Q: The target is a cupin type-2 domain-containing protein: MEEVPQAACETVEAVDGVHLTQMAVGEEMSVQQFHIDPGAAVPEHSHRHEQVGYVVKGTFTFHVNGEEYVIGPGDSYVVPSEEPHEARNDGEEPVRGIDVFSPPRPNPDWQD

The starting design is a 64-residue minibinder: QEKRSLANLFEMIVQLVLMLIRARRKLKKDPNDEKTKKRVAKLEKALKETQAEYKAQKAEEAAQ

The predicted pose of the binder on its target:
């Protein structure tokens, strides 16, 4: 077992208003914490990793294949491998939560 | 020269962020690892350049 306390983790602002904190990384999966400022958006993108998320605070609005999904505190979601998705914070408070990826992110060093 | 989409640039940024965090943790455990020092510097430069490209591309698309 390895403890990964938040206080020991680095947070980086990836793009304006989108803050990512790398948390625990295992052999089969990794978890990152996100903090999305009011009005900020994670642009539409895709990745090979299956993504399972959970919202702790705020309202995270996804747009996927022409459909809108509104995820509130205590709710979860799954984004299949390679499914394009956009996520927005259209509210006035921060959106905070976690995303779990399988396989782990980032890719292994030999793929760099 | 191939022009990257906002989606591709965002994915590049996330990968660079996570690789940089991993490289910084490794360097913290062994501060005299010269290979890791060079890798951290390379990743910091690549991240900064890619973030700048993303911001410029985003601004260009908003103006269209």
């Amino acid at each position: 077992m390895e403890e990964v306390p938040q206080a020991a983790c680095e947070t980086v602002e990836a793009v304006d208003g989108v803050h990512l904190t790398q948390m625990a990384v295992g052999e089969e999966m990794s978890v990152q914490q996100f903090h999305i400022d009011p009005g900020a958006a994670v642009p539409e993108h895709s990745h090979r990793h299956e993504q399972v998320g959970y919202v702790v605070k705020g309202t995270f609005t996804f747009h996927v294949n022409g459909e809108e999904y509104v995820i509130g505190p205590g709710d979860s979601y799954v984004v299949p491998s390679e499914e394009p998705h956009e996520a927005r914070n259209d509210g006035e408070e921060p959106v905070r939560g976690i995303d779990v990826f399988s396989p782990p992110r980032p890719n292994p060093d030999w793929q760099d | 020269q191939e022009k990257r989409s906002l989606a591709n640039l965002f994915e590049m940024i996330v990968q660079l962020v996570l690789m940089l965090i991993r490289a910084r943790r490794k360097l913290k455990k062994d501060p005299n690892d010269e290979k890791t020092k060079k890798r951290v510097a390379k990743l910091e430069k690549a991240l900064k350049e890619t973030q700048a490209e993303y911001k410029a591309q985003k601004a260009e698309e908003a103006a269209q």

How does it sit?

A: Its first helix lays Phe10, Val14 and Val17 against a patch including target Val12, Val15, Leu20 and Val42, while binder Glu11 and Arg24 form salt bridges with target Arg105 and Glu10. The second helix adds further contacts. All structures and outcomes here are computed, with no experiment behind them.

Q: Binder Ala7 touches target His45, and binder Arg39 pairs with target Asp112. What's the verdict on A7L with R39V?

A: Unfavorable: weaker predicted binding. Leucine adds contact with target Glu44, but valine loses the salt bridge. That loss may matter, though neither change is isolated.

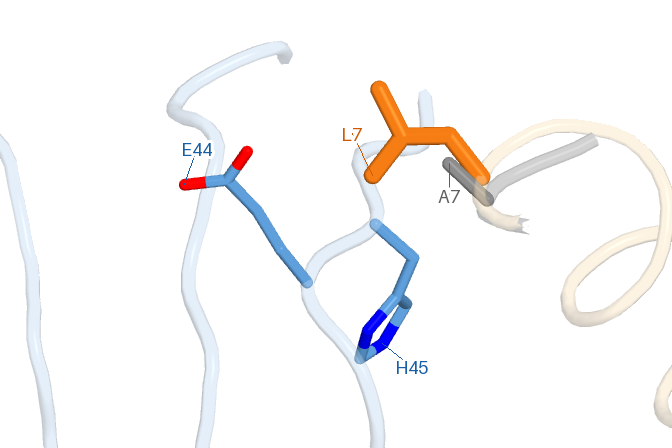
A7L beside target Glu44 and His45, with the old side chain gray, the new orange and target residues blue. Dashes in these pictures mark polar contacts in a single prediction; a bond that most other predictions lack is treated as absent in the text.

Q: Binder Met19 touches target Pro106 and Asp112; binder Arg22 bonds to target Asn107, Asp109 and Asp112. Do M19N and R22Y destabilize the association?

A: No, it is predicted to become more stable, making this the current lead. Asparagine hydrogen-bonds to target Asn107's backbone, and tyrosine rests against target Val25 and Pro106. Together they may suit this loop better than the salt bridges.

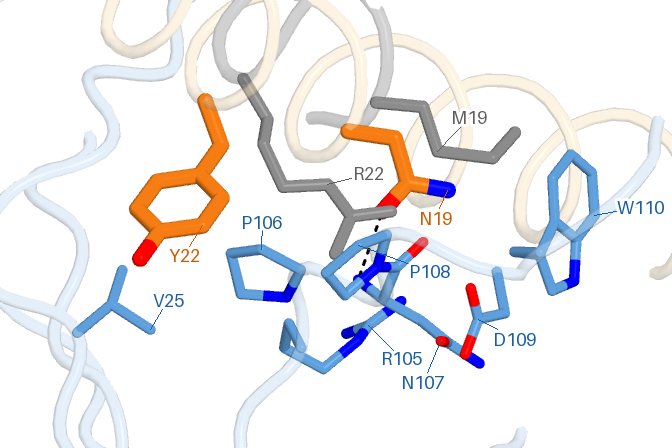
R22Y and M19N near target Val25, Pro106 and Asn107.

Q: Binder Val14 meets target Leu20; binder Arg25 bonds to the backbone of target Gln22 and Met23. What happens with V14L and R25Q?

A: Modelled binding gets much weaker. Leucine shifts to target His45, and glutamine keeps only the Gln22 bond. The larger leucine may fit poorly where valine sits.

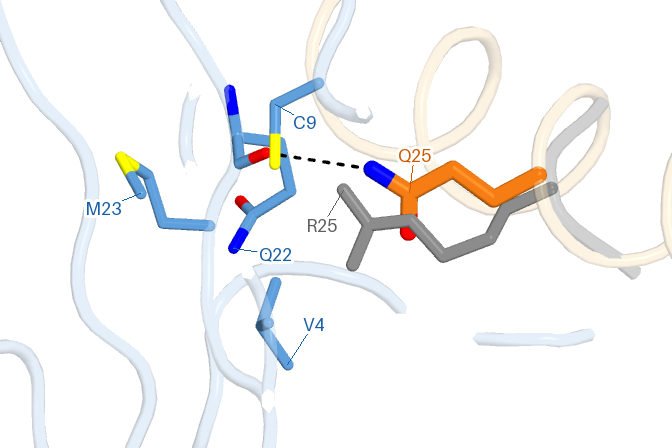
R25Q near target Gln22 and Met23.

Q: Binder Phe10 nestles among target Val15, Val42, Pro43 and His45. Would F10M, with R25K replacing that backbone-bonding arginine, strengthen the grip?

A: No, the predicted grip weakens greatly. Methionine misses His45, and lysine trades the backbone bonds for a salt bridge to target Glu2. Either loss could contribute.

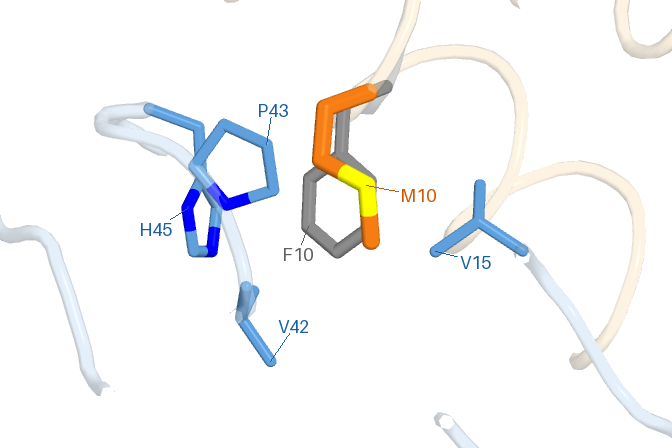
F10M among target Val15, Val42, Pro43 and His45.

Q: At those same positions, how do F10M and R25T rate for affinity?

A: Negative, the predictions say. Methionine now misses target Val42, and threonine makes no lasting contact. A flexible chain seems to cover this patch less fully than a ring.

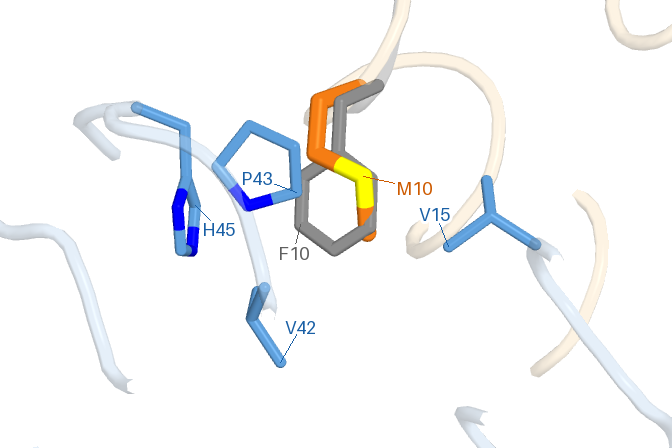
F10M beside target Val15, Val42, Pro43 and His45.

Q: Binder Leu18 touches target Gln22, Gln32 and Arg105. Does a variant combining L18A with R25Q bind less or more avidly?

A: More avidly, as computed, so both changes carry forward. Alanine lies against target Arg105 and Pro106, while glutamine only grazes the target. A smaller residue at binder position 18 may let the helix settle better.

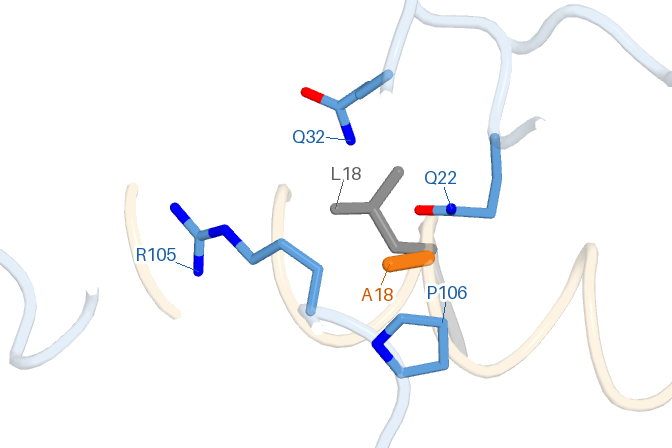
L18A near target Gln22, Gln32, Arg105 and Pro106.

Q: Binder Gln15 hydrogen-bonds to target Arg105, and binder Lys55 brushes target Asp16. What's the verdict on Q15L with K55R?

A: Unfavorable: much weaker predicted binding. Leucine contacts target Arg105 and Trp110, while the new arginine still only brushes Asp16. Nonpolar bulk may cover polar groups on Arg105 that it cannot bond to.

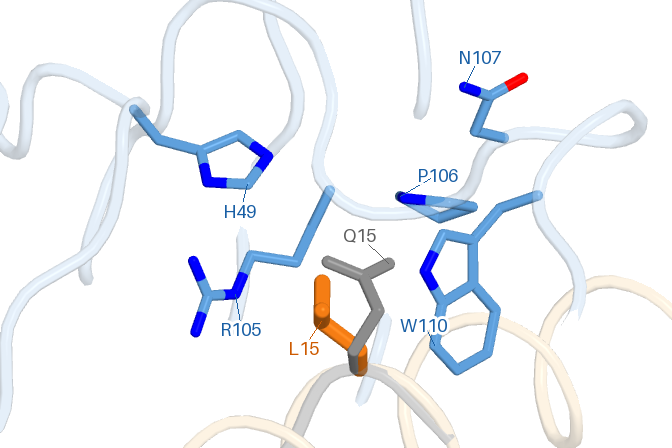
Q15L near target Arg105 and Trp110.

Q: Binder Val17 touches target Val12 and Ala14; binder Arg39 now engages target Asn107, Asp109 and Asp112. Do V17P and R39H, plus F10M in the ring's patch, make the association less stable?

A: Yes, far less stable in the prediction. Proline loses Ala14, histidine moves to target Trp110, and methionine misses target Val42. Binder Glu11 also loses its salt bridge. Proline may distort the first helix, compounding the other losses.

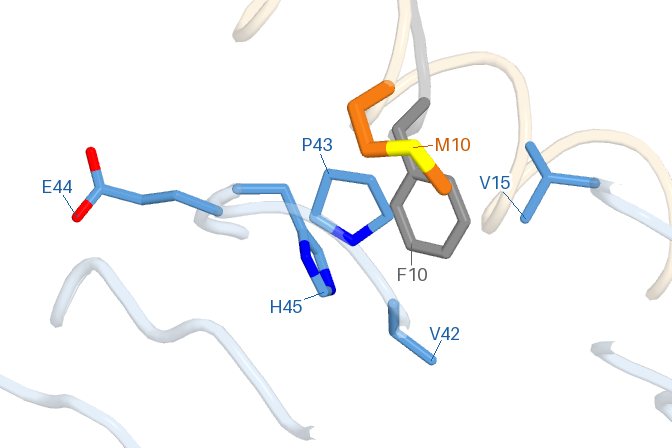
F10M near target Val15, Val42, Pro43 and His45.

Q: Binder Arg24 pairs with target Glu10, binder Thr36 skims target Asp109, and binder Tyr54 covers target Val15 and Pro43. What happens with R24N, T36Y and Y54M?

A: Predicted binding drops sharply. Asparagine hydrogen-bonds to Glu10, the new tyrosine finds no steady partner, and methionine keeps only Val15. Losing both charge pairing and ring packing plausibly hurts.

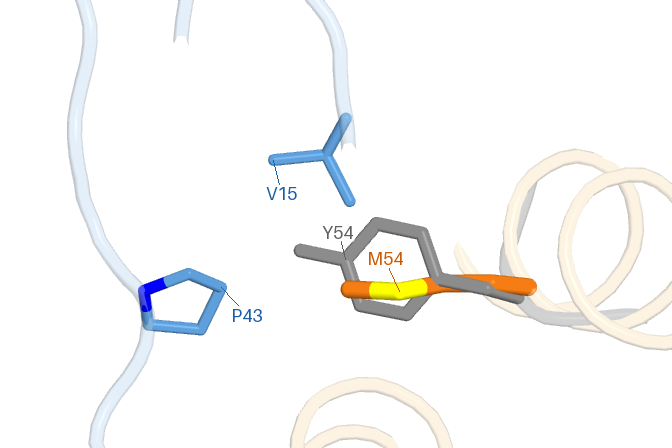
Y54M beside target Val15 and Pro43.

Q: Binder Phe10 occupies its patch, and binder Ala18 meets target Arg105 and Pro106. Would F10W and A18V tighten the grip?

A: No, the modelled grip weakens. Tryptophan adds target Ala14 and Val18 and a hydrogen bond to target His45; valine adds target Gln22. These gains don't explain the result, though binder Lys29 does lose its salt bridge to target Glu2.

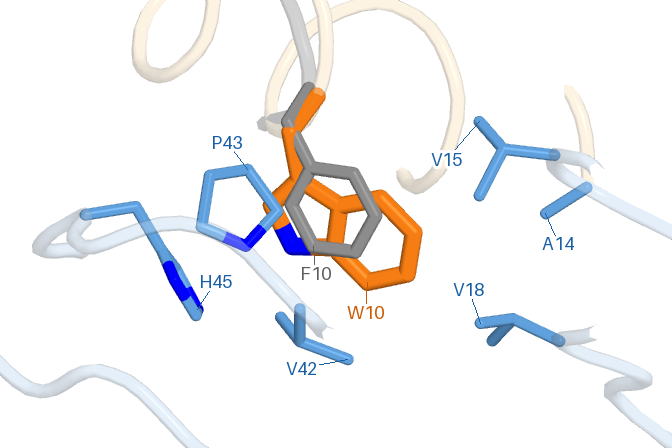
F10W among target Ala14, Val15, Val18, Val42, Pro43 and His45.

Q: Binder Asn19 bonds to target Asn107's backbone; binder Ile21 touches target Glu10, Val12 and Gln22. How do N19A and I21Q rate?

A: Negative for expected affinity. Alanine touches target Trp110 but gives up the bond, while glutamine bonds to the backbone of target Glu10, Leu20 and Gln22. Those new bonds may not repay the cost of burying a polar group.

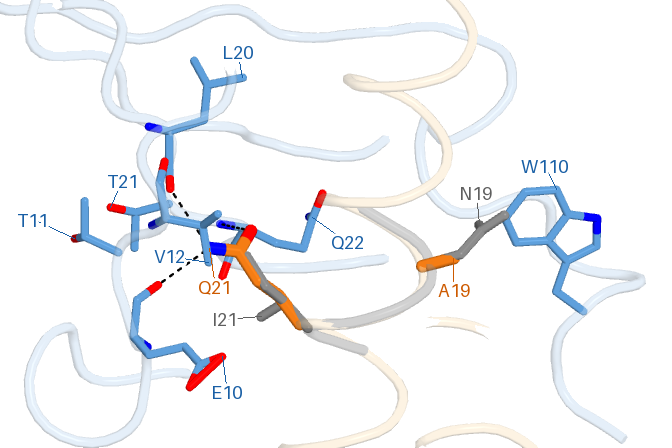
I21Q and N19A near target Glu10, Leu20, Gln22 and Trp110.

Q: Take that isoleucine again, and binder Arg39 on the target's Asn107 loop. Is binding less or more avid with I21R and R39K?

A: Far less avid, by prediction. The new arginine keeps only target Gln22, and lysine exchanges the old loop contacts for target Gln111. Lysine probably cannot reproduce arginine's spread of hydrogen bonds, and position 21 may be crowded.

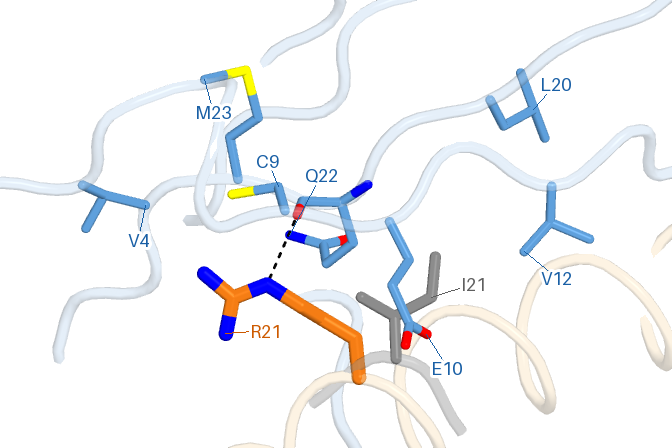
I21R near target Glu10, Val12 and Gln22.

Q: Binder Arg4 has no steady partner, binder Gln15 bonds to target Arg105, and binder Ile21 lies over target Glu10, Val12 and Gln22. What's the verdict on R4K, Q15G and I21G?

A: Favorable: stronger predicted binding, and this becomes the current lead. Lysine stays free, and the glycines hardly reach the target. However, binder Gln25 and Lys28 gain bonds to the backbone of target Met23 and Ala7, respectively. Removing bulk may allow a closer approach, though no single change can take the credit.

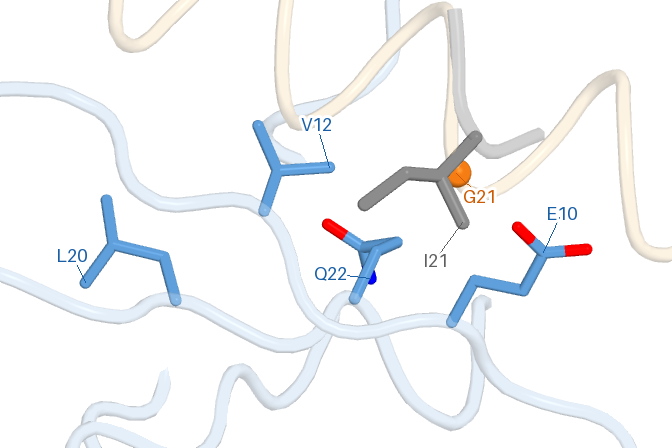
I21G near target Glu10, Val12, Leu20 and Gln22.

Q: Binder Val14 touches target Leu20 and Arg105, binder Asn19 bonds to target Asn107, and binder Tyr54 meets target Val15. Do V14R, N19H and Y54F destabilize the complex?

A: Yes, its computed stability falls. Arginine pairs with target Asp99 but sits near the positive Arg105, and histidine loses the backbone bond. These costs may outweigh phenylalanine's added contact with target Pro43.

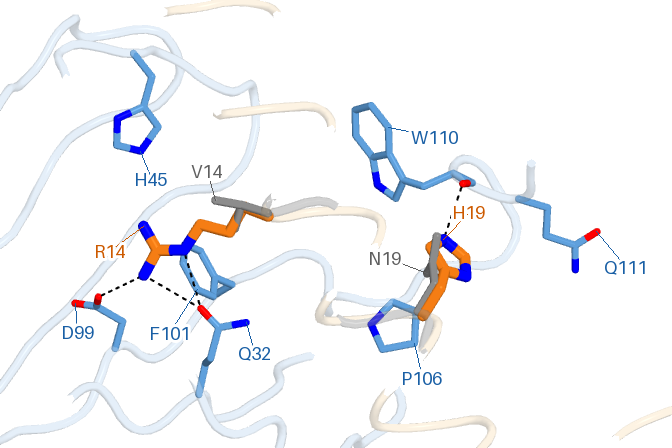
V14R and N19H near target Gln32, Asp99, Phe101, Pro106 and Gln111.

Q: Binder Ala7 grazes target Glu44 and His45. Binder Arg39 bonds to the target backbone at Asn107, as binder Gln51 does at Glu13 and Ala14. What happens with A7N, R39D and Q51I?

A: Binding is predicted to weaken greatly. Asparagine gains a bond to target Ser46's backbone, but the other two positions lose theirs. Aspartate probably also suits the target's acidic tail poorly.

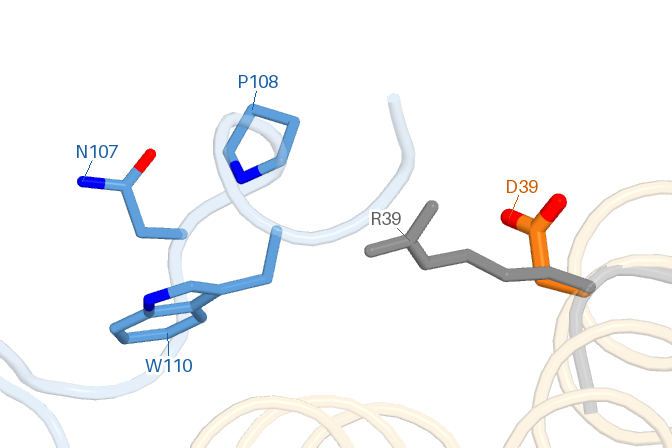
R39D near target Asn107, Pro108 and Trp110.

Q: Binder Lys35 and Glu49, on the second helix, make no lasting target contact. Would K35R and E49Q strengthen the grip?

A: No, predicted binding stays roughly level, and the current lead stands. Arginine just reaches target Asp109 and glutamine remains free, so both seem peripheral.

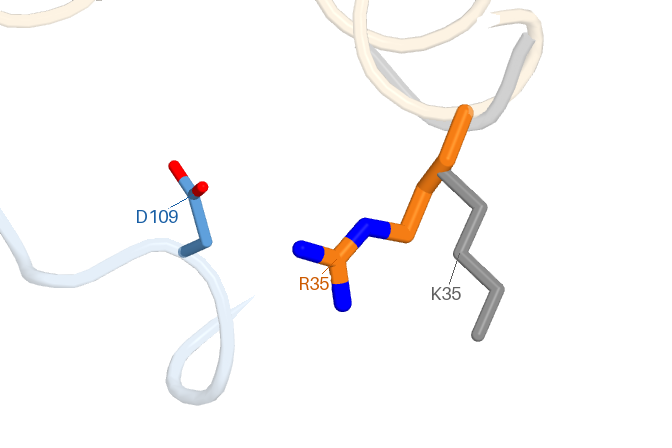
K35R beside target Asp109.

Q: Binder Lys45 also lacks a target partner. How do K35R and K45R rate?

A: Null for predicted affinity, so neither is kept. Binder Arg35 skims target Asp109 and Trp110, and binder Arg45 finds no partner. Keeping the same charge at the margins probably alters little.

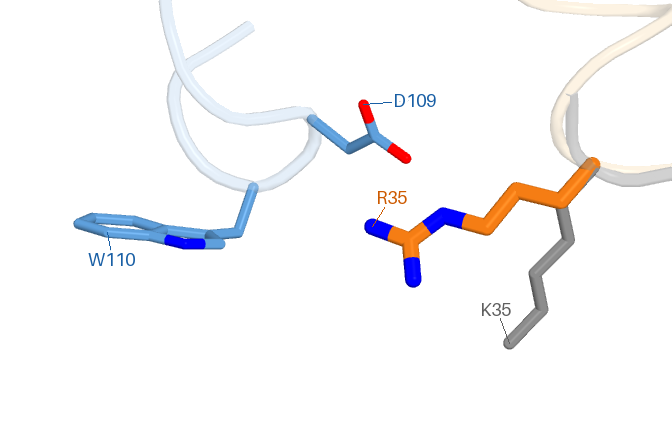
K35R beside target Asp109 and Trp110.

Q: Which design comes out best?

A: The one carrying R4K, Q15G, L18A, M19N, I21G, R22Y and R25Q: QEKKSLANLFEMIVGLVANLGYARQKLKKDPNDEKTKKRVAKLEKALKETQAEYKAQKAEEAAQ

It is predicted to bind far better than the start, with a confidently modelled interface.

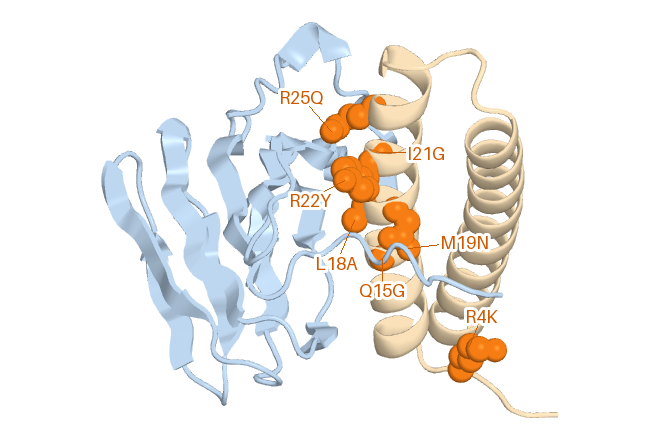
The final complex, with the target pale blue, the binder pale orange and side chains that differ from the start as orange spheres.

Q: What does this target want from a binder?

A: The predictions favor a first helix with phenylalanine at 10, compact nonpolar residues at 14 and 17, and small ones at 15, 18 and 21. Binder Tyr22 covers target Val25 and Pro106, while binder Leu16, Lys42, Leu43 and Ala46 surround target Trp110.

They also favor hydrogen bonds to the target backbone from binder Asn19, Gln25, Lys28, Arg39 and Gln51, and salt bridges from binder Glu11, Arg24 and Lys29 to target Arg105, Glu10 and Glu2.

Because the changes come in groups, single-position lessons are inferences. Still, the predictions argue against replacing binder Phe10, Asn19 or Arg39, enlarging position 14 or 18, or placing leucine at 15, proline at 17 or a long polar side chain at 21.